Engineer: The target is a phage head-tail adaptor from Deinococcus.

Target sequence: MRLSPGMLTSTCQVLAQVKGPPDRLGQSVTTWQPQGQPVPCAAFPASERTLRRAGLLGVKVSKEVYLNGIDLNPARHRLVVDGVTYTVTDVQEWDGYTLAMVVSV

Starting minibinder: QYRIRALSPESRRQLRAIIRAVRRENSPEARAALRHVVTHLLDVDEDEFDEVLEALEEVLFGQ

The two are predicted to dock like this:
């Protein structure tokens, strides 16, 4: 089951981690580059349920982002929603859509 | 319910937009998606959805 287009009233740009070649000291510069085109999303402040769960897990969450059919990896992806960049702290797969738990950078 | 009254202005704004979109589409798929979103955000059981949605719509659009 997919979320209908009318339900996804915001726009999300997925960023992917790109690690540059290491320098002579073995250090690499990491950048975050757009992955694909912006996609529709619905974003909410983290629910009370989500904040309780995050506290138990020792992670920070400020928003929940609903997306259709996007594979997200917290270690390799960030999201830009309404001009704000977020780190992905958790991903839940639902029937046909993805729920990303995020916190602003 | 208490949880409905605790919704932030941002959540209310987004929920109003979503409910309006579901009303326009008027499909079982859109209503099922709304059910998942509402029950998750308000931490209620799926079988409570109809009652909770009625109360939610009153807070968001009523009066």
């Amino acid at each position: 089951m997919r979320l209908s287009p009318g339900m996804l009233t915001s726009t999300c740009q997925v960023l992917a981690q790109v690690k540059g070649p290491p320098d002579r000291l073995g250090q690499s510069v990491t950048t975050w580059q757009p992955q694909g085109q912006p996609v529709p999303c619905a974003a909410f402040p983290a629910s009370e349920r989500t904040l309780r769960r995050a506290g138990l897990l020792g992670v920070k969450v400020s928003k929940e982002v609903y997306l259709n059919g996007i594979d997200l990896n917290p270690a390799r992806h960030r999201l830009v929603v309404d001009g704000v960049t977020y780190t992905v702290t958790d991903v839940q797969e639902w029937d046909g859509y993805t729920l990303a738990m995020v916190v602003s950078v | 319910q208490y949880r409905i009254r605790a919704l932030s202005p941002e959540s209310r704004r987004q929920l109003r937009a979503i409910i309006r979109a579901v009303r326009r589409e008027n499909s079982p798929e859109a209503r099922a998606a709304l059910r998942h979103v509402v029950t998750h955000l308000l931490d209620v059981d799926e079988d409570e959805f109809d009652e909770v949605l009625e109360a939610l719509e009153e807070v968001l659009f009523g009066q």

Analyst: All structures and binding effects here are computed predictions, with no assay behind them.

Engineer: Trial 1 gives the binder p.Ser11Phe, p.Gln14Leu and p.His40Asn. What happens?

Analyst: The combination underperforms in silico, so the start remains the parent sequence. Helix 2 gains hydrophobic side chains and helix 3 an amide, but neither design docks reliably enough to show why it loses.

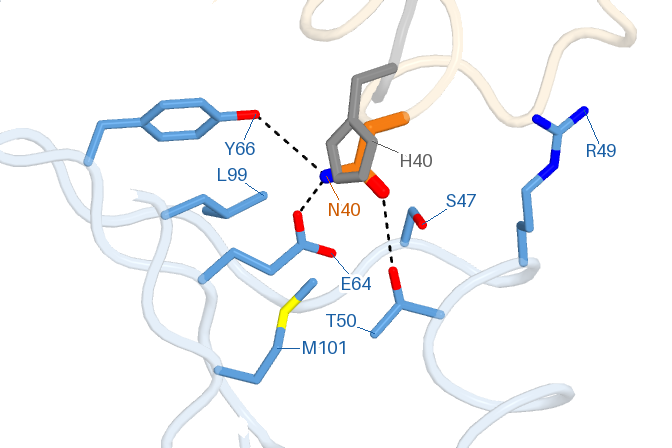
Binder p.His40Asn near target Ser47, Glu64 and Tyr66, with the old side chain gray, the new one orange and target residues blue. Only one of the repeated predictions is pictured each time, with dashes for its possible hydrogen bonds; the text follows the consensus of the predictions, so the two can differ.

Engineer: And p.His40Asp in trial 2?

Analyst: It is predicted to be neutral and is not kept. The binder does find a defined position, with Asp40 salt-bridging target Arg49 and hydrogen-bonding to Tyr66, but repulsion from target Glu64 may offset that.

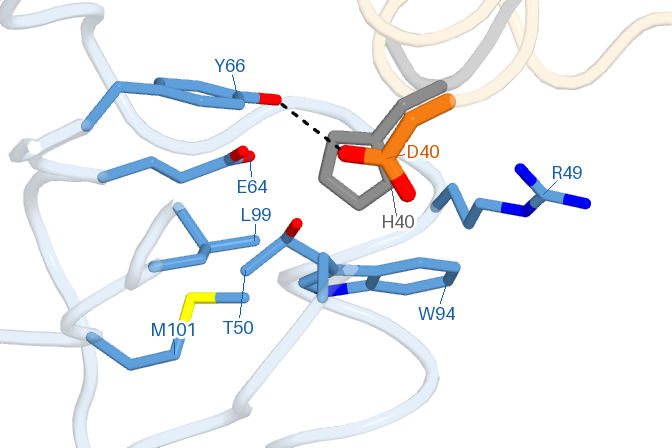
Binder p.His40Asp beside target Arg49, Glu64 and Tyr66.

Engineer: Trial 3 combines p.Ser11Tyr, p.Ile18Tyr and p.Asp43Glu.

Analyst: That is inferior by the score. With new aromatics on helix 2 and a longer acid in the loop, placement stays uncertain, leaving no contacts to interpret.

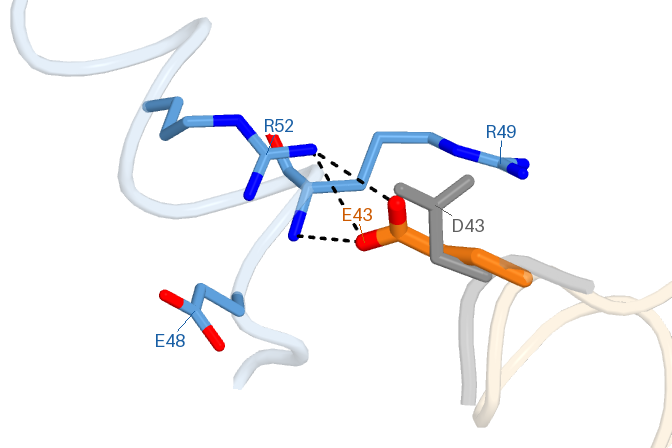
Binder p.Asp43Glu near target Glu48, Arg49 and Arg52.

Engineer: What about p.Glu10Gln in trial 4?

Analyst: The prediction is neutral, and the parent sequence stands. Removing this helix 2 charge leaves the docking unresolved.

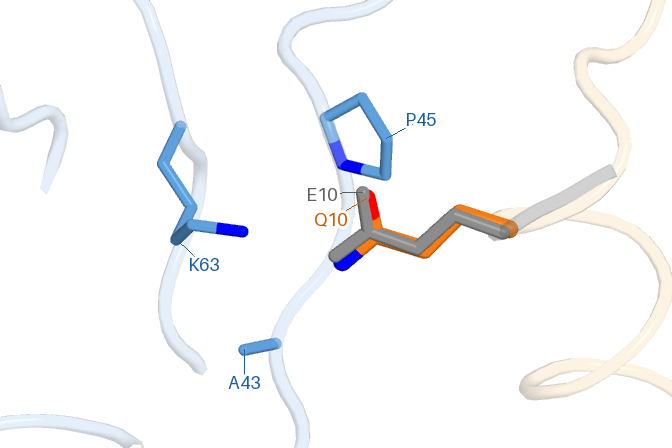
Binder p.Glu10Gln with target Pro45 and Lys63.

Engineer: Trial 5 is p.Ala33Phe, in helix 3.

Analyst: The modelled interface improves greatly, and the mutation is carried forward. The previously unsettled binder now nestles Phe33 among target Leu3, Met7, Tyr66 and Tyr97. The ring probably anchors it in a hydrophobic patch that alanine is too small to fill.

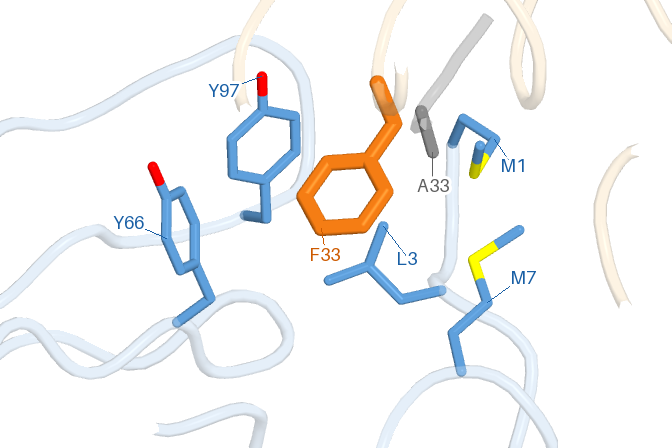
Binder p.Ala33Phe among target Leu3, Met7, Tyr66 and Tyr97.

Engineer: How does p.Gln14Lys fare in trial 6?

Analyst: It is predicted to be strongly deleterious. From helix 2, Gln14 hydrogen-bonds to target Thr9 and the Met7 backbone while resting against Ala42 and Phe44. With lysine, reliable docking disappears, perhaps because its amine cannot both donate and accept hydrogen bonds as an amide does.

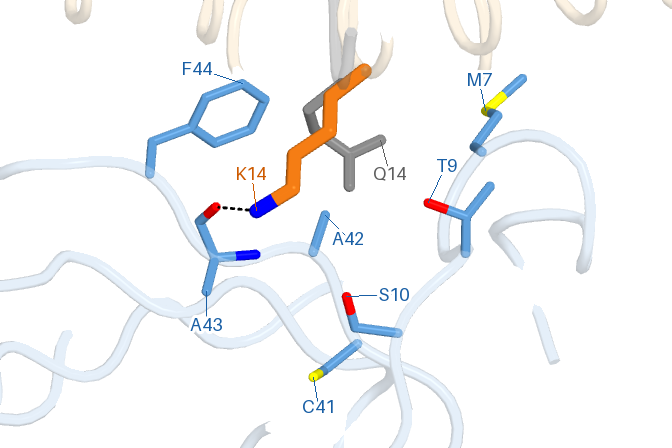
Binder p.Gln14Lys beside target Met7, Thr9 and Phe44.

Engineer: Trial 7 brings p.Ser11Leu, p.Ile18Leu and p.Asp43Trp.

Analyst: The modelled interface deteriorates. Leu11 reaches target Pro45, but Leu18 loses target Met7, and Trp43 lies against target Arg49 without the former salt bridge. Binder Gln14 also loses its hydrogen bonds, and gains elsewhere apparently fail to compensate.

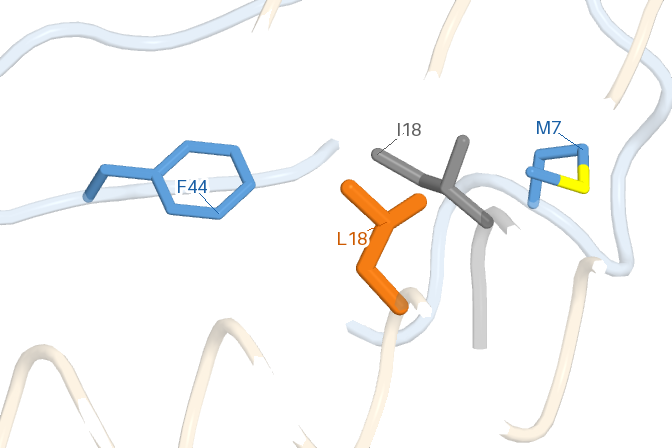
Binder p.Ile18Leu with target Met7 and Phe44.

Engineer: What of p.Glu10Tyr, p.His36Phe and p.His40Val in trial 8?

Analyst: Together they underperform in silico. Tyr10 trades a salt bridge with target Lys63 for hydrogen bonds to Ser10 and Asp82. Phe36 covers more hydrophobic surface but loses the hydrogen bond to target Tyr97. Val40 gives up the bond to target Glu64, bonding to Ser47 through its backbone instead. No single mutation can be blamed.

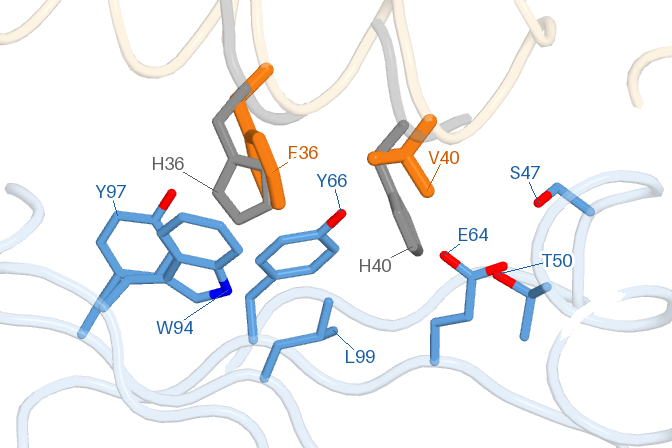
Binder p.His36Phe and p.His40Val near target Ser47, Glu64 and Tyr97.

Engineer: Trial 9 has p.Ser11Thr, p.Gln14Lys and p.Glu29Gln.

Analyst: It is far inferior by the score. Thr11 leans on target Phe44, and Gln29 still meets target Met1. Lys14 bonds to the target's Ala43 backbone instead of Met7 and Thr9, while binder Glu10 loses its salt bridge. Given trial 6, lysine is the likeliest cause.

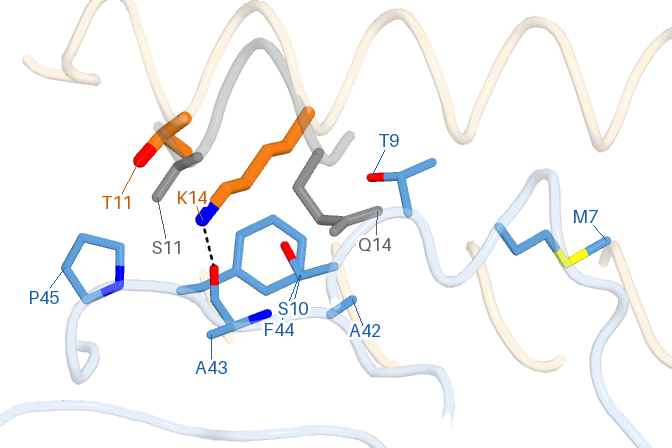
Binder p.Gln14Lys and p.Ser11Thr with target Thr9, Ala43 and Phe44.

Engineer: Trial 10 reverses a loop charge with p.Asp43Lys.

Analyst: That is predicted to be deleterious. The salt bridge to target Arg49 vanishes and lysine sits near target Arg52, suggesting that this positive patch prefers an acid.

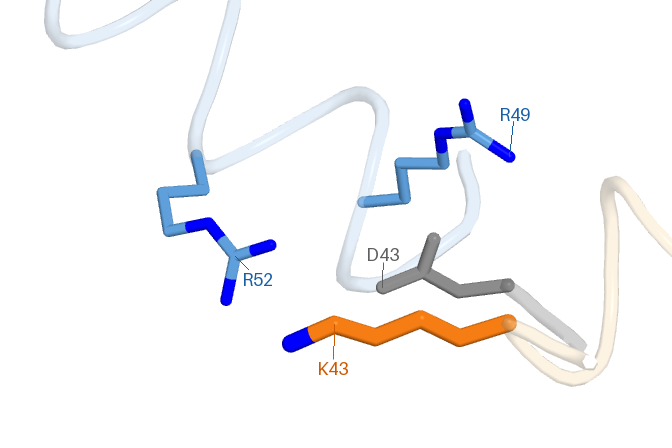
Binder p.Asp43Lys beside target Arg49 and Arg52.

Engineer: And trial 11, with p.Glu29Leu, p.Val37Ala and p.Leu41Gly along helix 3?

Analyst: The modelled interface deteriorates. Leu29 moves from target Met1 to Arg2, Leu3 and Tyr97, but Ala37 loses target Tyr66 and Gly41 loses target Phe44. Thinner hydrophobic packing may be responsible, and glycine can also loosen a helix.

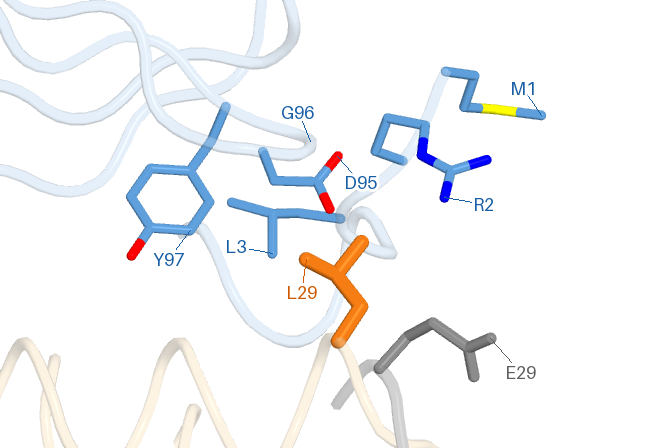
Binder p.Glu29Leu near target Met1, Arg2, Leu3 and Tyr97.

Engineer: Trial 12 combines p.Ala30Ser, p.His40Asp and p.Val44Thr.

Analyst: It is far superior by the score and becomes the parent sequence. Asp40 exchanges histidine's contacts with target Glu64 and Leu99 for side-chain and backbone hydrogen bonds to target Ser47, despite Glu64's negative charge nearby. Binder Ser11 settles against target Phe44. Ser30 only grazes the target and Thr44 makes no lasting contact, but this trial cannot apportion credit.

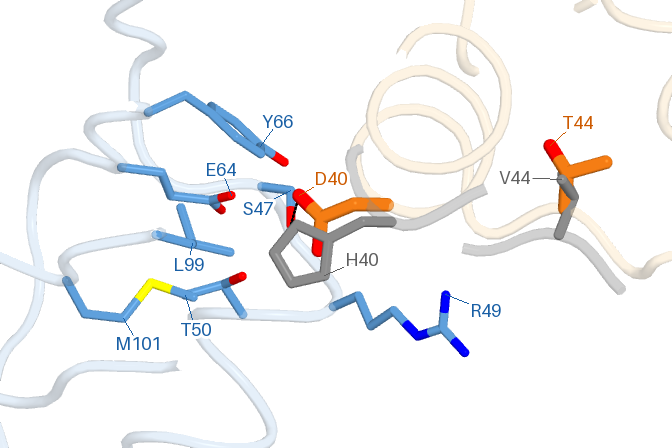
Binder p.His40Asp and p.Val44Thr with target Ser47, Arg49 and Glu64.

Engineer: What do p.Ser27Thr, p.Glu29Gly and p.Val52Ala do in trial 13?

Analyst: They outperform the parent sequence in silico and are all kept. Loop position 27 and helix 4 position 52 have no persistent target contact before or after, and Gly29 gives up target Met1. Binder Thr44 gains a backbone hydrogen bond to target Arg49, so the benefit may be indirect; the mutated residues' contacts don't explain it.

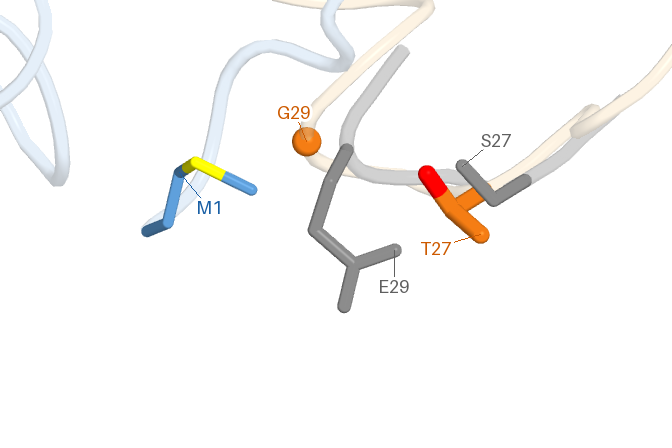
Binder p.Glu29Gly and p.Ser27Thr with target Met1.

Engineer: Trial 14 is the reversion p.Asp40His.

Analyst: It is inferior by the score. Asp40 now hydrogen-bonds to target Ser47 and Thr50, whereas histidine bonds to Thr50 and Glu64. Holding Ser47 seems worth the charge repulsion. Aspartate is neutral in trial 2, where it lacks those bonds, so its value probably depends on the surrounding interface.

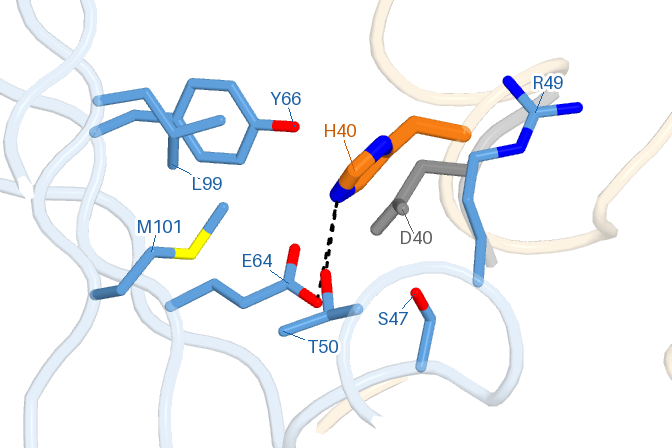
Binder p.Asp40His beside target Ser47, Thr50 and Glu64.

Engineer: How about p.Tyr2His, p.Gln14Ser and p.Asp40Gly in trial 15?

Analyst: The modelled interface deteriorates sharply. In helix 1, His2 loses tyrosine's hydrogen bond to target Glu48. Ser14 retains only target Phe44, and Gly40 only its backbone bond to target Ser47. Each shorter residue sheds polar contacts, so all may contribute.

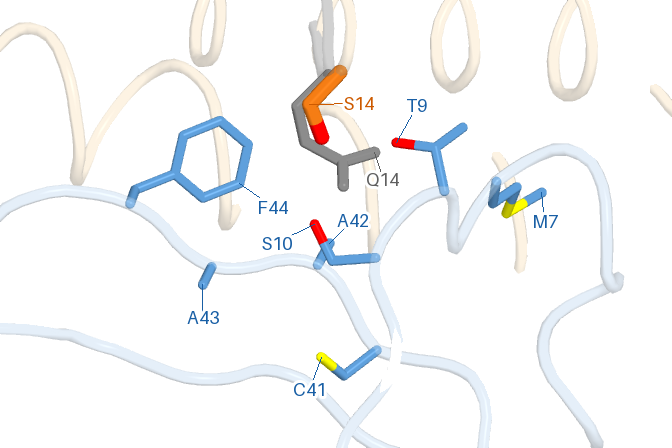
Binder p.Gln14Ser near target Met7, Thr9 and Phe44.

Engineer: Trial 16 puts p.Leu15His in helix 2.

Analyst: It is predicted to be highly deleterious. Histidine still touches target Phe44, but binder Ser11 and Leu41 lose that ring, and Gln14 loses its bond to the target's Thr9 backbone. A polar ring here plausibly disturbs the neighbouring hydrophobic packing.

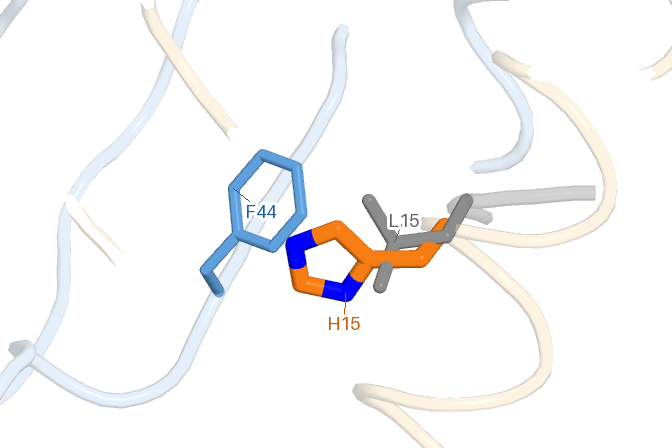
Binder p.Leu15His with target Phe44.

Engineer: Trial 17 has p.Val37Ile, p.Asp40His and p.Thr44Gly.

Analyst: The set underperforms in silico. Ile37 keeps target Tyr66 but loses Phe44, His40 makes only glancing contacts, and Gly44 lacks the backbone bond to target Arg49. New hydrogen bonds from binder His36 and Asp43 apparently don't cover the losses.

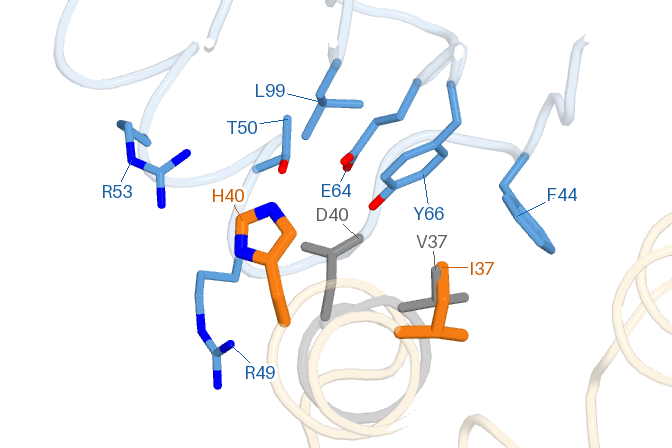
Binder p.Asp40His and p.Val37Ile near target Phe44, Thr50 and Tyr66.

Engineer: And p.Ile18Arg, p.Phe33Leu and p.Thr44Ile in trial 18?

Analyst: That design is greatly inferior by the score. Arg18 adds hydrogen bonds to target Met7 and Thr9, and Ile44 preserves the backbone bond, but Leu33 loses target Tyr97. The binder shifts, breaking its Arg3 salt bridge to target Glu48 and its Gln14 bond to target Met7. A smaller anchor or an intruding arginine could be responsible.

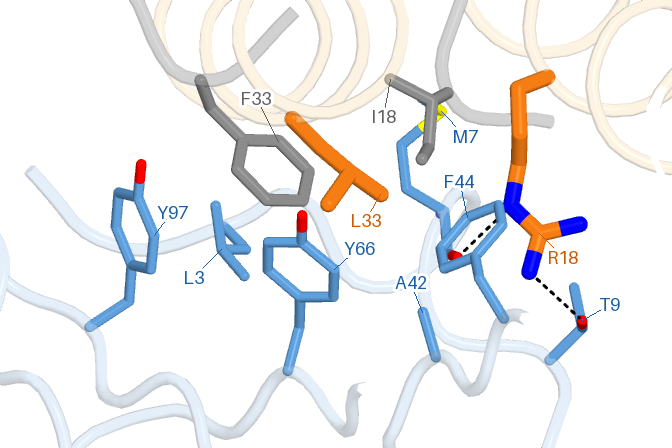
Binder p.Phe33Leu and p.Ile18Arg among target Met7, Thr9 and Tyr97.

Engineer: Trial 19 combines p.Ser11Ala, p.Leu15Tyr and p.Ile18Leu.

Analyst: It underperforms by a wide margin in silico. Ala11 moves from target Phe44 to Pro45, Tyr15 touches both, and Leu18 keeps isoleucine's partners. As in trial 16, binder Leu41 loses target Phe44 and Gln14 loses the target's Thr9 backbone, hinting that a ring fits poorly at position 15.

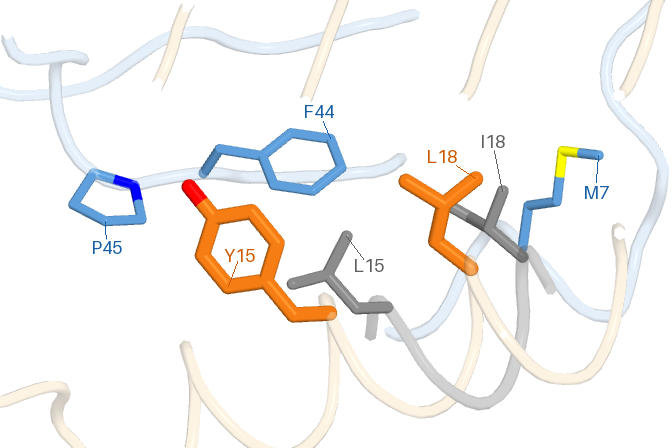
Binder p.Ile18Leu and p.Leu15Tyr with target Met7, Phe44 and Pro45.

Engineer: Which design is best overall?

Analyst: The one from trial 13, far superior to the start by the score and with a confidently predicted interface. It carries p.Ser27Thr, p.Glu29Gly, p.Ala30Ser, p.Ala33Phe, p.His40Asp, p.Val44Thr and p.Val52Ala.

Final sequence: QYRIRALSPESRRQLRAIIRAVRRENTPGSRAFLRHVVTDLLDTDEDEFDEALEALEEVLFGQ

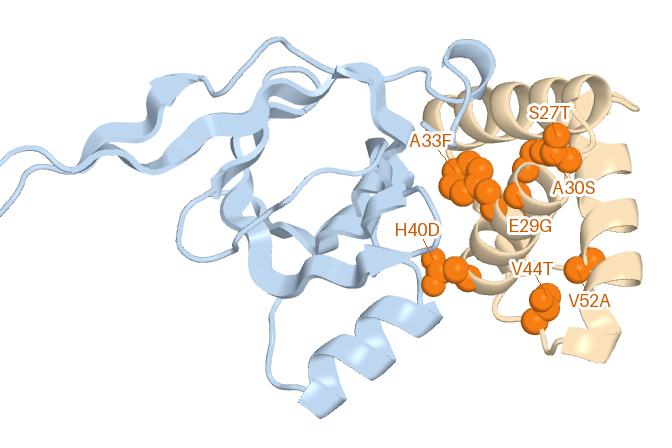
The final complex, with the target pale blue, the binder pale orange and side chains differing from the start as orange spheres.

Engineer: What does this target want from a binder?

Analyst: The predictions favor a hydrophobic centre: binder Phe33 against target Leu3, Met7, Tyr66 and Tyr97, and the binder's aliphatic Leu15, Ile18, Val37 and Leu41 around target Phe44.

Around it, they favor specific polar partners: an amide at binder position 14 for target Thr9 and the Met7 backbone, aspartate at 40 for target Ser47 and Thr50, and an acid at 43 for target Arg49 and Arg52. Binder His36 bonds to target Tyr97, and binder Tyr2 and Arg3 to target Glu48, though no trial isolates their value.

They disfavor lysine at binder positions 14 and 43 and histidine at 15. Less certainly, since those mutations come in groups, they also argue against tyrosine at 15 and smaller side chains at 14, 33, 37 and 41.